Side-chain chemistry at a nanobody interface with a DUF4286 protein

A protein surface that mixes charged, polar and hydrophobic groups poses a chemical problem: a binder gains by covering nonpolar atoms, but must compensate the polar ones for the water they lose. The site considered here, largely helical with an adjoining loop, belonged to a DUF4286 domain-containing protein from Xanthomonadaceae.

Target sequence: MSVVYEVNLAVDREIAVEYRDWLIAHVQEMLTLPGFTGARLMETVPDQADAAETVFCTQYELVDQAALDEYLRVHSARMRADGLSRFGDRFRSSRRVLRDLDRY

Starting nanobody: EVQLLESGGGLVQPGGSLRLSCAASGFTFRTYAMSWVRQAPGKGPEWVSAILPSSGRTDYADSVKGRFTISRDNSKNTLYLQMNSLRAEDTAVYYCAKGYGAKNIGRLYRGQGTLVTVSS

Modelled complex:
């Protein structure tokens, strides 16, 4: 059963353009990893026009939970380290795992 | 608007070589993986190769490994495919595509294509 690994990235507004360029490339590196079958990159529509943060949302499709577990065990530290080394504390991340129940 | 314009196709004999080019505009070329996709007459699309933006990693379909080389020039917003040791089964329309296409070929924006015909 496929799973979706969702990452939400709240990024200081002043670096959002640079972060987005990096994130576009990062998403495509993730697609090379075992078990990754697709990705979607989105931006959260802000509640306020002058919001201090830009929030990006990446959703990675994986073939099953075991593939995600393997990613988290083998690859995730390396993949996270690149963003941390570039941007430090100017972004915040949160993650969740989703499973399709149905599609309409 | 995203534009991808392929060139360099033509008629070649088996064993010959061609170099394809793709001029890209309308997006930040250097941040995207780029792919070549081909479609032979009467067949579905086949992913050929991709090149990643940051790592420069290249990936190839098994059918072309060792014969084709993907490259890019970010200063010219141009993607290349050097095709050597061409075979009749390489006959296809070759498309430049925006993104890493090995796992999601149908979701990628692609250009109009350039025809490569390999015949003896």
């Amino acid at each position: 059963m496929s799973v979706v690994y969702e990452v939400n990235l709240a990024v200081d507004r002043e670096i959002a353009v640079e972060y987005r360029d990096w994130l576009i490339a990062h998403v495509q590196e993730m697609l090379t990893l075992p078990g990754f079958t697709g990705a979607r990159l989105m931006e959260t529509v802000p509640d306020q026009a002058d919001a201090a943060e830009t929030v990006f949302c990446t959703q990675y499709e994986l073939v099953d939970q075991a593939a995600l577990d393997e990613y988290l065990r083998v690859h995730s530290a390396r993949m996270r380290a690149d963003g941390l080394s570039r941007f430090g504390d100017r972004f915040r991340s949160s993650r969740r795992v989703l499973r399709d129940l149905d599609r309409y | 608007e995203v534009q991808l314009l392929e060139s360099g196709g033509g008629l070649v004999q088996p064993g010959g070589s061609l170099r394809l080019s793709c001029a890209a505009s309308g997006f930040t070329f250097r941040t995207y993986a780029m792919s070549w996709v081909r479609q032979a007459p009467g067949k579905g699309p086949e992913w050929v190769s991709a090149i990643l933006p940051s790592s420069g990693r290249t990936d190839y379909a098994d059918s072309v490994k060792g014969r084709f080389t993907i490259s890019r020039d970010n200063s010219k917003n141009t993607l290349y495919l050097q095709m050597n040791s061409l075979r009749a089964e390489d006959t296809a329309v070759y498309y430049c595509a925006k993104g890493y296409g090995a796992k999601n070929i149908g979701r990628l924006y692609r250009g109009q294509g350039t025809l490569v015909t390999v015949s003896s």

All structures and effects described here were computed, by evaluating predicted interfaces, and none was measured. Each design was compared with the template, the best sequence up to that point. Numbering ran sequentially along each chain and followed no antibody scheme.

The mutation R107S, in CDR3, reduced predicted binding. Arginine had formed a salt bridge with target E61, whereas serine could not be placed reliably. A short, neutral side chain presumably could not replace that charge pairing.

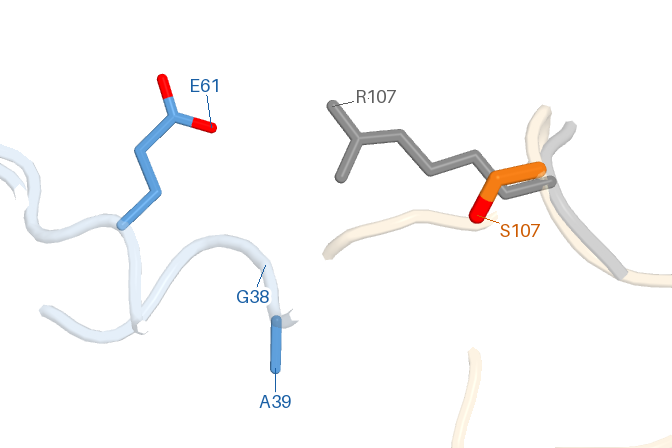
R107S is shown near target G38, A39 and E61, with the old side chain gray, the new one orange and target residues blue. In every panel, a dashed line is a polar contact in that particular model; the text goes by what most predictions agree on, which may be fewer bonds.

K103S, also in CDR3, greatly reduced predicted binding. Lysine had hydrogen-bonded to the backbone of target L31, L33 and F36 and rested against target T37, while the serine's position was uncertain. Backbone carbonyls near a helix end often lack partners, and lysine's long, positively charged side chain probably suited them.

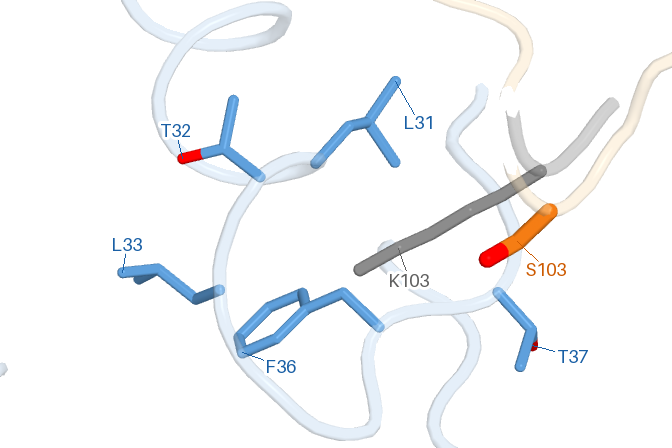
K103S is shown with target L31, L33, F36 and T37.

With S54L, in CDR2, predicted binding improved. Serine had only grazed target A25 and E29. Leucine lay against target W22, A25, H26 and E29, and its backbone hydrogen-bonded to that glutamate. The added nonpolar contact apparently outweighed losses elsewhere: binder L52 left target Q28, binder K103 left target T37, and binder R107 lost its salt bridge. This design became the template.

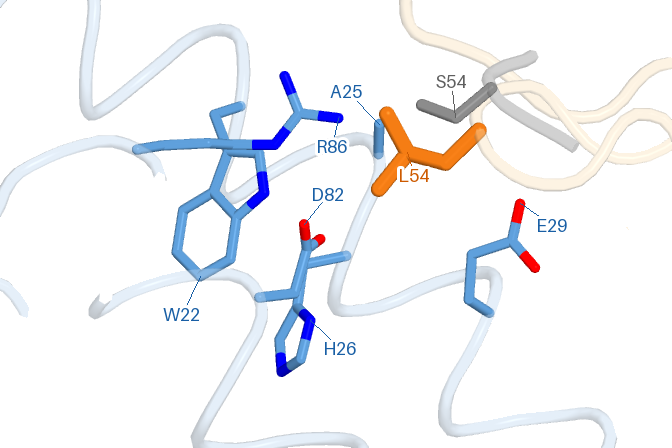
S54L is shown with target W22, A25, H26 and E29.

T31L, in CDR1, improved predicted binding. Threonine had touched target D21, with backbone hydrogen bonds to target A25 and Q28. Leucine lacked those bonds in this model but reached target I24 as well as D21, and the hydrophobic pairing with isoleucine may explain the gain. The template now carried T31L+S54L.

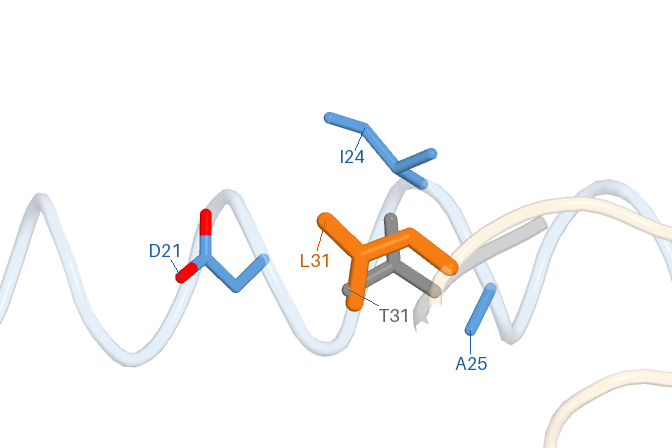
T31L is shown beside target D21, I24 and A25.

S55G, in CDR2, sharply reduced predicted binding. Serine had held target E29 through both its backbone and its hydroxyl, and the glycine variant gave no dependable placement. Glycine removes the hydroxyl and loosens the backbone, either of which could have disturbed the grip on the carboxylate.

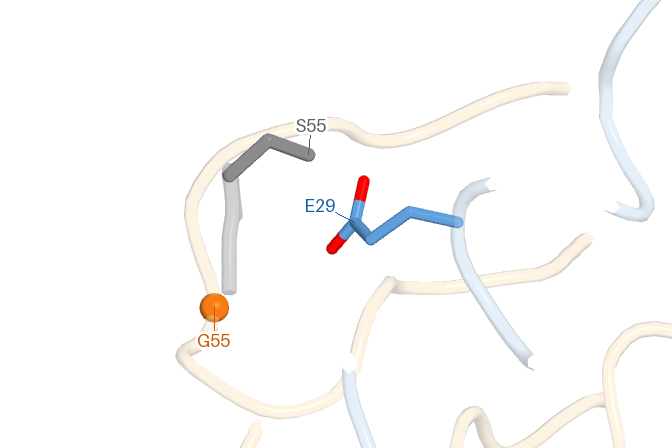
S55G is shown near target E29, with the variant laid onto the template's pose.

For L54Y+R107S, predicted binding was greatly reduced. Tyrosine touched target W22 and A25 but gave up leucine's contacts with target H26 and E29. The salt bridge from binder R107 to target E61, present again in this template, disappeared, and serine found no lasting partner. Either mutation could have contributed.

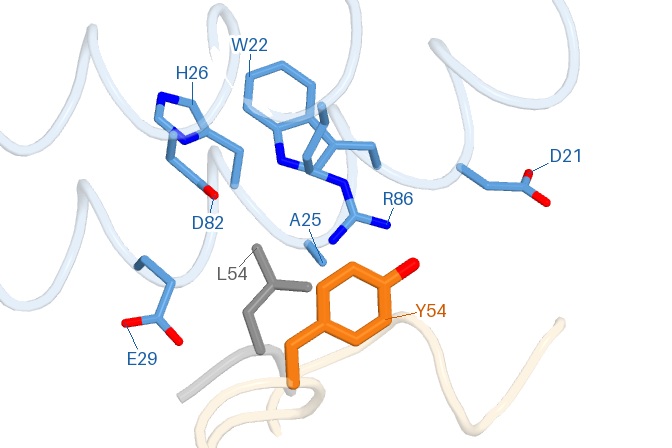
L54Y is shown with target W22, A25, H26 and E29.

A33I+N104Q, spanning CDR1 and CDR3, improved predicted binding. Isoleucine kept alanine's packing against target Q28 and made a backbone hydrogen bond to it. Binder residue 104 stayed peripheral, brushing target T37 before and target L31 afterward. Binder P53 gained contact with target E29, while binder R57 and Y100 lost packing against target T32 and L31, respectively. Isoleucine looked the likelier contributor, but the mutations were not separated, and both entered the template.

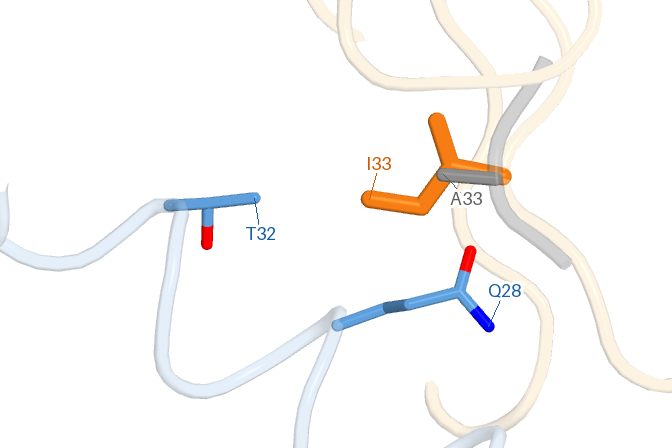
A33I is shown beside target Q28 and T32.

L31Y+I33E, both in CDR1, strongly reduced predicted binding. The template's leucine had covered target D21 and I24, its isoleucine had lain against target Q28, and both backbones had hydrogen-bonded to that glutamine. Neither replacement could be positioned with confidence. A bulky ring or a partly buried charge might have been responsible, but the model could not distinguish them.

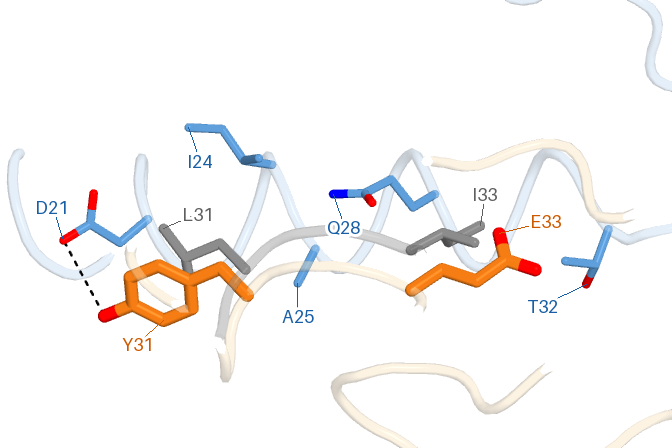
L31Y+I33E is shown with target D21, I24, A25, Q28 and T32.

With L54V, predicted binding was reduced. Where leucine had spanned target W22, A25, H26 and E29, valine scarcely reached A25. Binder P53 also lost its packing against target A25 and E29, and binder S55 lost its backbone bond to that glutamate. Valine is hydrophobic too, but was probably too short to seat the loop.

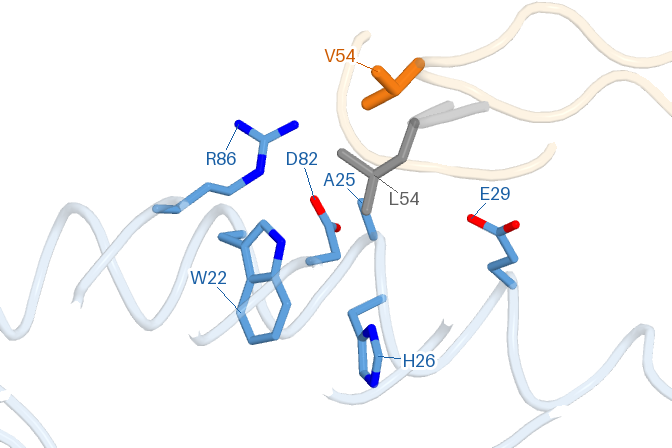
L54V is shown among target W22, A25, H26 and E29.

L54Y on its own reduced predicted binding. Of leucine's partners, tyrosine retained only target A25. Binder L52 lost contact with target T32, and target E29 lost both the packing of binder P53 and the backbone bond from binder S55. Together with valine and serine, this suggested that the patch favored leucine's particular length and shape.

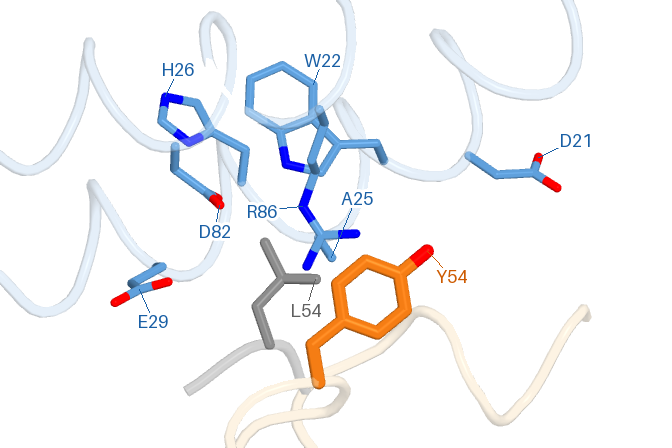
L54Y is shown near target W22, A25, H26 and E29.

The mutation L31R reduced predicted binding. Arginine formed a salt bridge with target D21, lay against target D21 and A25, and kept the backbone bond to target Q28. Like the original threonine, however, it missed target I24. Exposed salt bridges compete with water, and this one was apparently worth less than the hydrophobic contact.

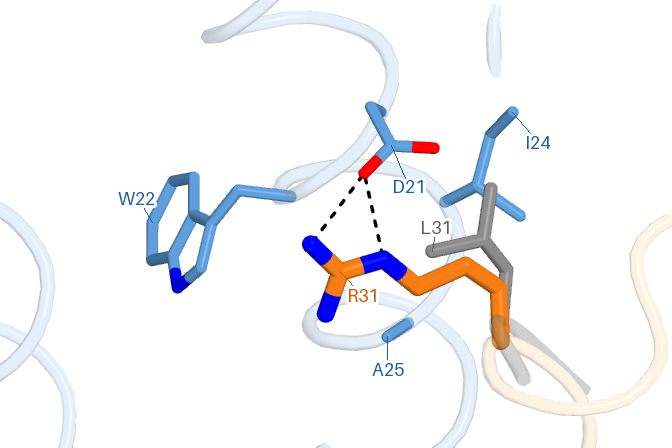
L31R is shown with target D21, W22, I24 and A25.

L52N+P53M, in CDR2, left predicted binding greatly reduced. Asparagine traded leucine's packing against target E29 and T32 for a hydrogen bond to E29. Methionine touched target A25 and Q28, where proline had touched A25 and E29. Binder L54 came away from target W22 and H26, and binder R30 lost a salt bridge with target D21. A new salt bridge from binder R57 to target E29 and contact between binder Y100 and target L31 evidently did not compensate. The loop may have shifted, though neither mutation could be singled out.

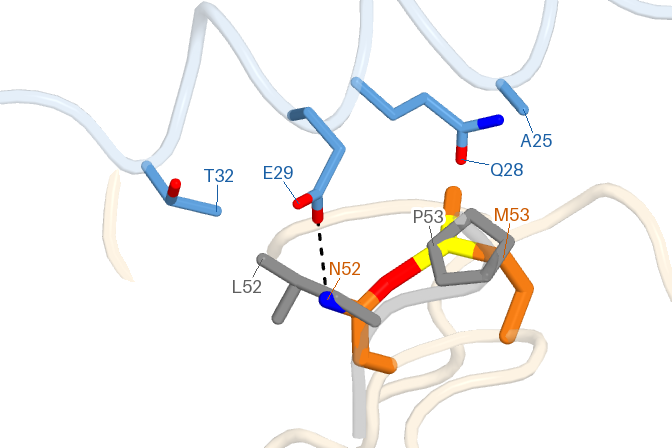
L52N+P53M is shown with target A25, Q28, E29 and T32.

With L52Y, predicted binding was sharply reduced. Tyrosine preserved the packing against target E29 and T32 and even added a hydrogen bond to T32, so its own contacts did not explain the result. Its neighbors suffered, however: binder P53 lost packing and binder S55 a hydrogen bond with target E29, and binder R57 lost its bond to target T32. The larger ring probably displaced them.

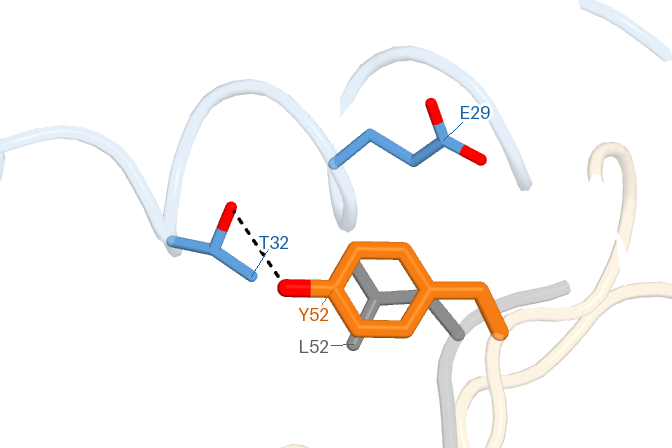
L52Y is shown beside target E29 and T32.

I33S greatly reduced predicted binding. Serine hardly met target Q28, which isoleucine had both covered and hydrogen-bonded. That glutamine also lost the backbone bond from binder L31 and the packing of binder Y32. Binder P53 moved from target E29 to Q28, and binder R57 regained packing against target T32. Nonpolar bulk at binder position 33 thus seemed to support the surrounding CDR1 contacts.

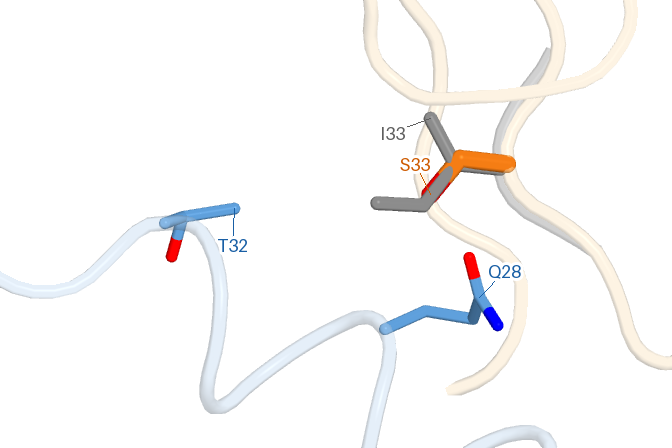
I33S is shown with target Q28 and T32.

For K103L, predicted binding was reduced. Leucine's side chain cannot donate hydrogen bonds, and it only skimmed target L31 and T32. The loss of lysine's bonds to the backbone of target L31, L33 and F36 was the likely cause.

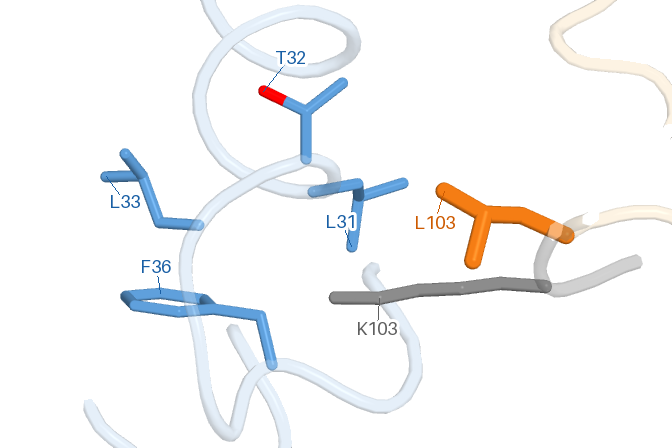
K103L is shown near target L31, T32, L33 and F36.

K103N reduced predicted binding as well. Asparagine hydrogen-bonded to the backbone of target L31 but not to target L33 or F36. A donor alone was apparently insufficient without lysine's reach or charge.

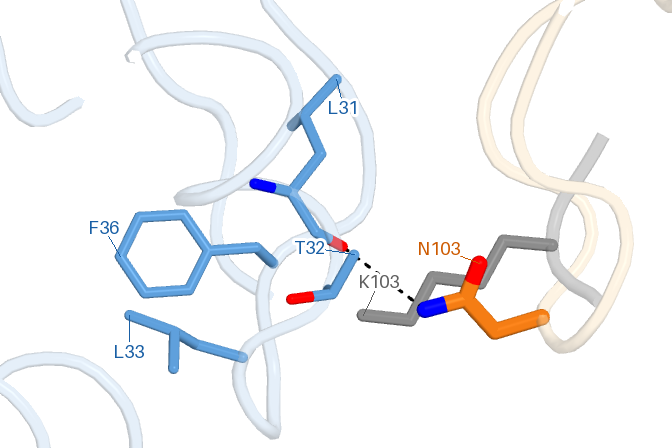
K103N is shown with target L31, T32, L33 and F36.

The best design overall was T31L+A33I+S54L+N104Q. Its predicted binding was greatly improved over the start, and its interface was modelled with confidence.

Final nanobody: EVQLLESGGGLVQPGGSLRLSCAASGFTFRLYIMSWVRQAPGKGPEWVSAILPLSGRTDYADSVKGRFTISRDNSKNTLYLQMNSLRAEDTAVYYCAKGYGAKQIGRLYRGQGTLVTVSS

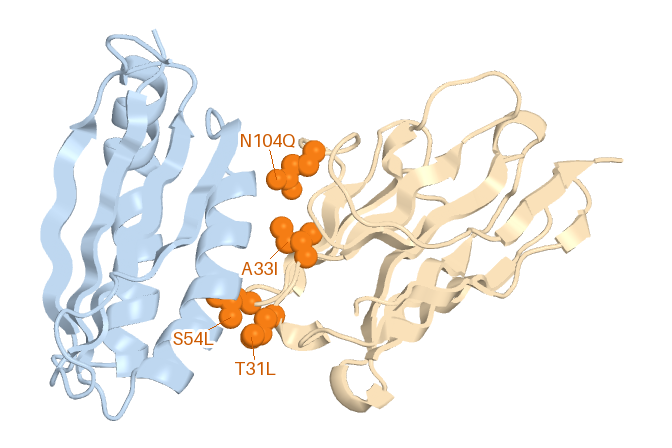
The whole final complex is shown with the target pale blue, the binder pale orange and side chains that differ from the start as orange spheres.

Taken together, the predictions favored aliphatic side chains fitted along the target helix, flanked by well-placed polar groups. In CDR1, that meant leucine at binder position 31 against target D21 and I24, and isoleucine at 33 against target Q28. In CDR2, it meant leucine at 52 against target E29 and T32, and leucine at 54 across target W22, A25, H26 and E29, with proline retained between them. The favored polar anchors were binder S55, bonded to target E29, and binder K103, reaching the backbone of target L31, L33 and F36. Arginine was also preferred to serine at binder position 107, although its salt bridge came and went and was absent from the final model. The predictions disfavored tyrosine at binder positions 52 and 54, arginine at 31, and smaller side chains at 33, 54, 55 and 103, and they did not reward new polar bonds gained at the expense of existing packing.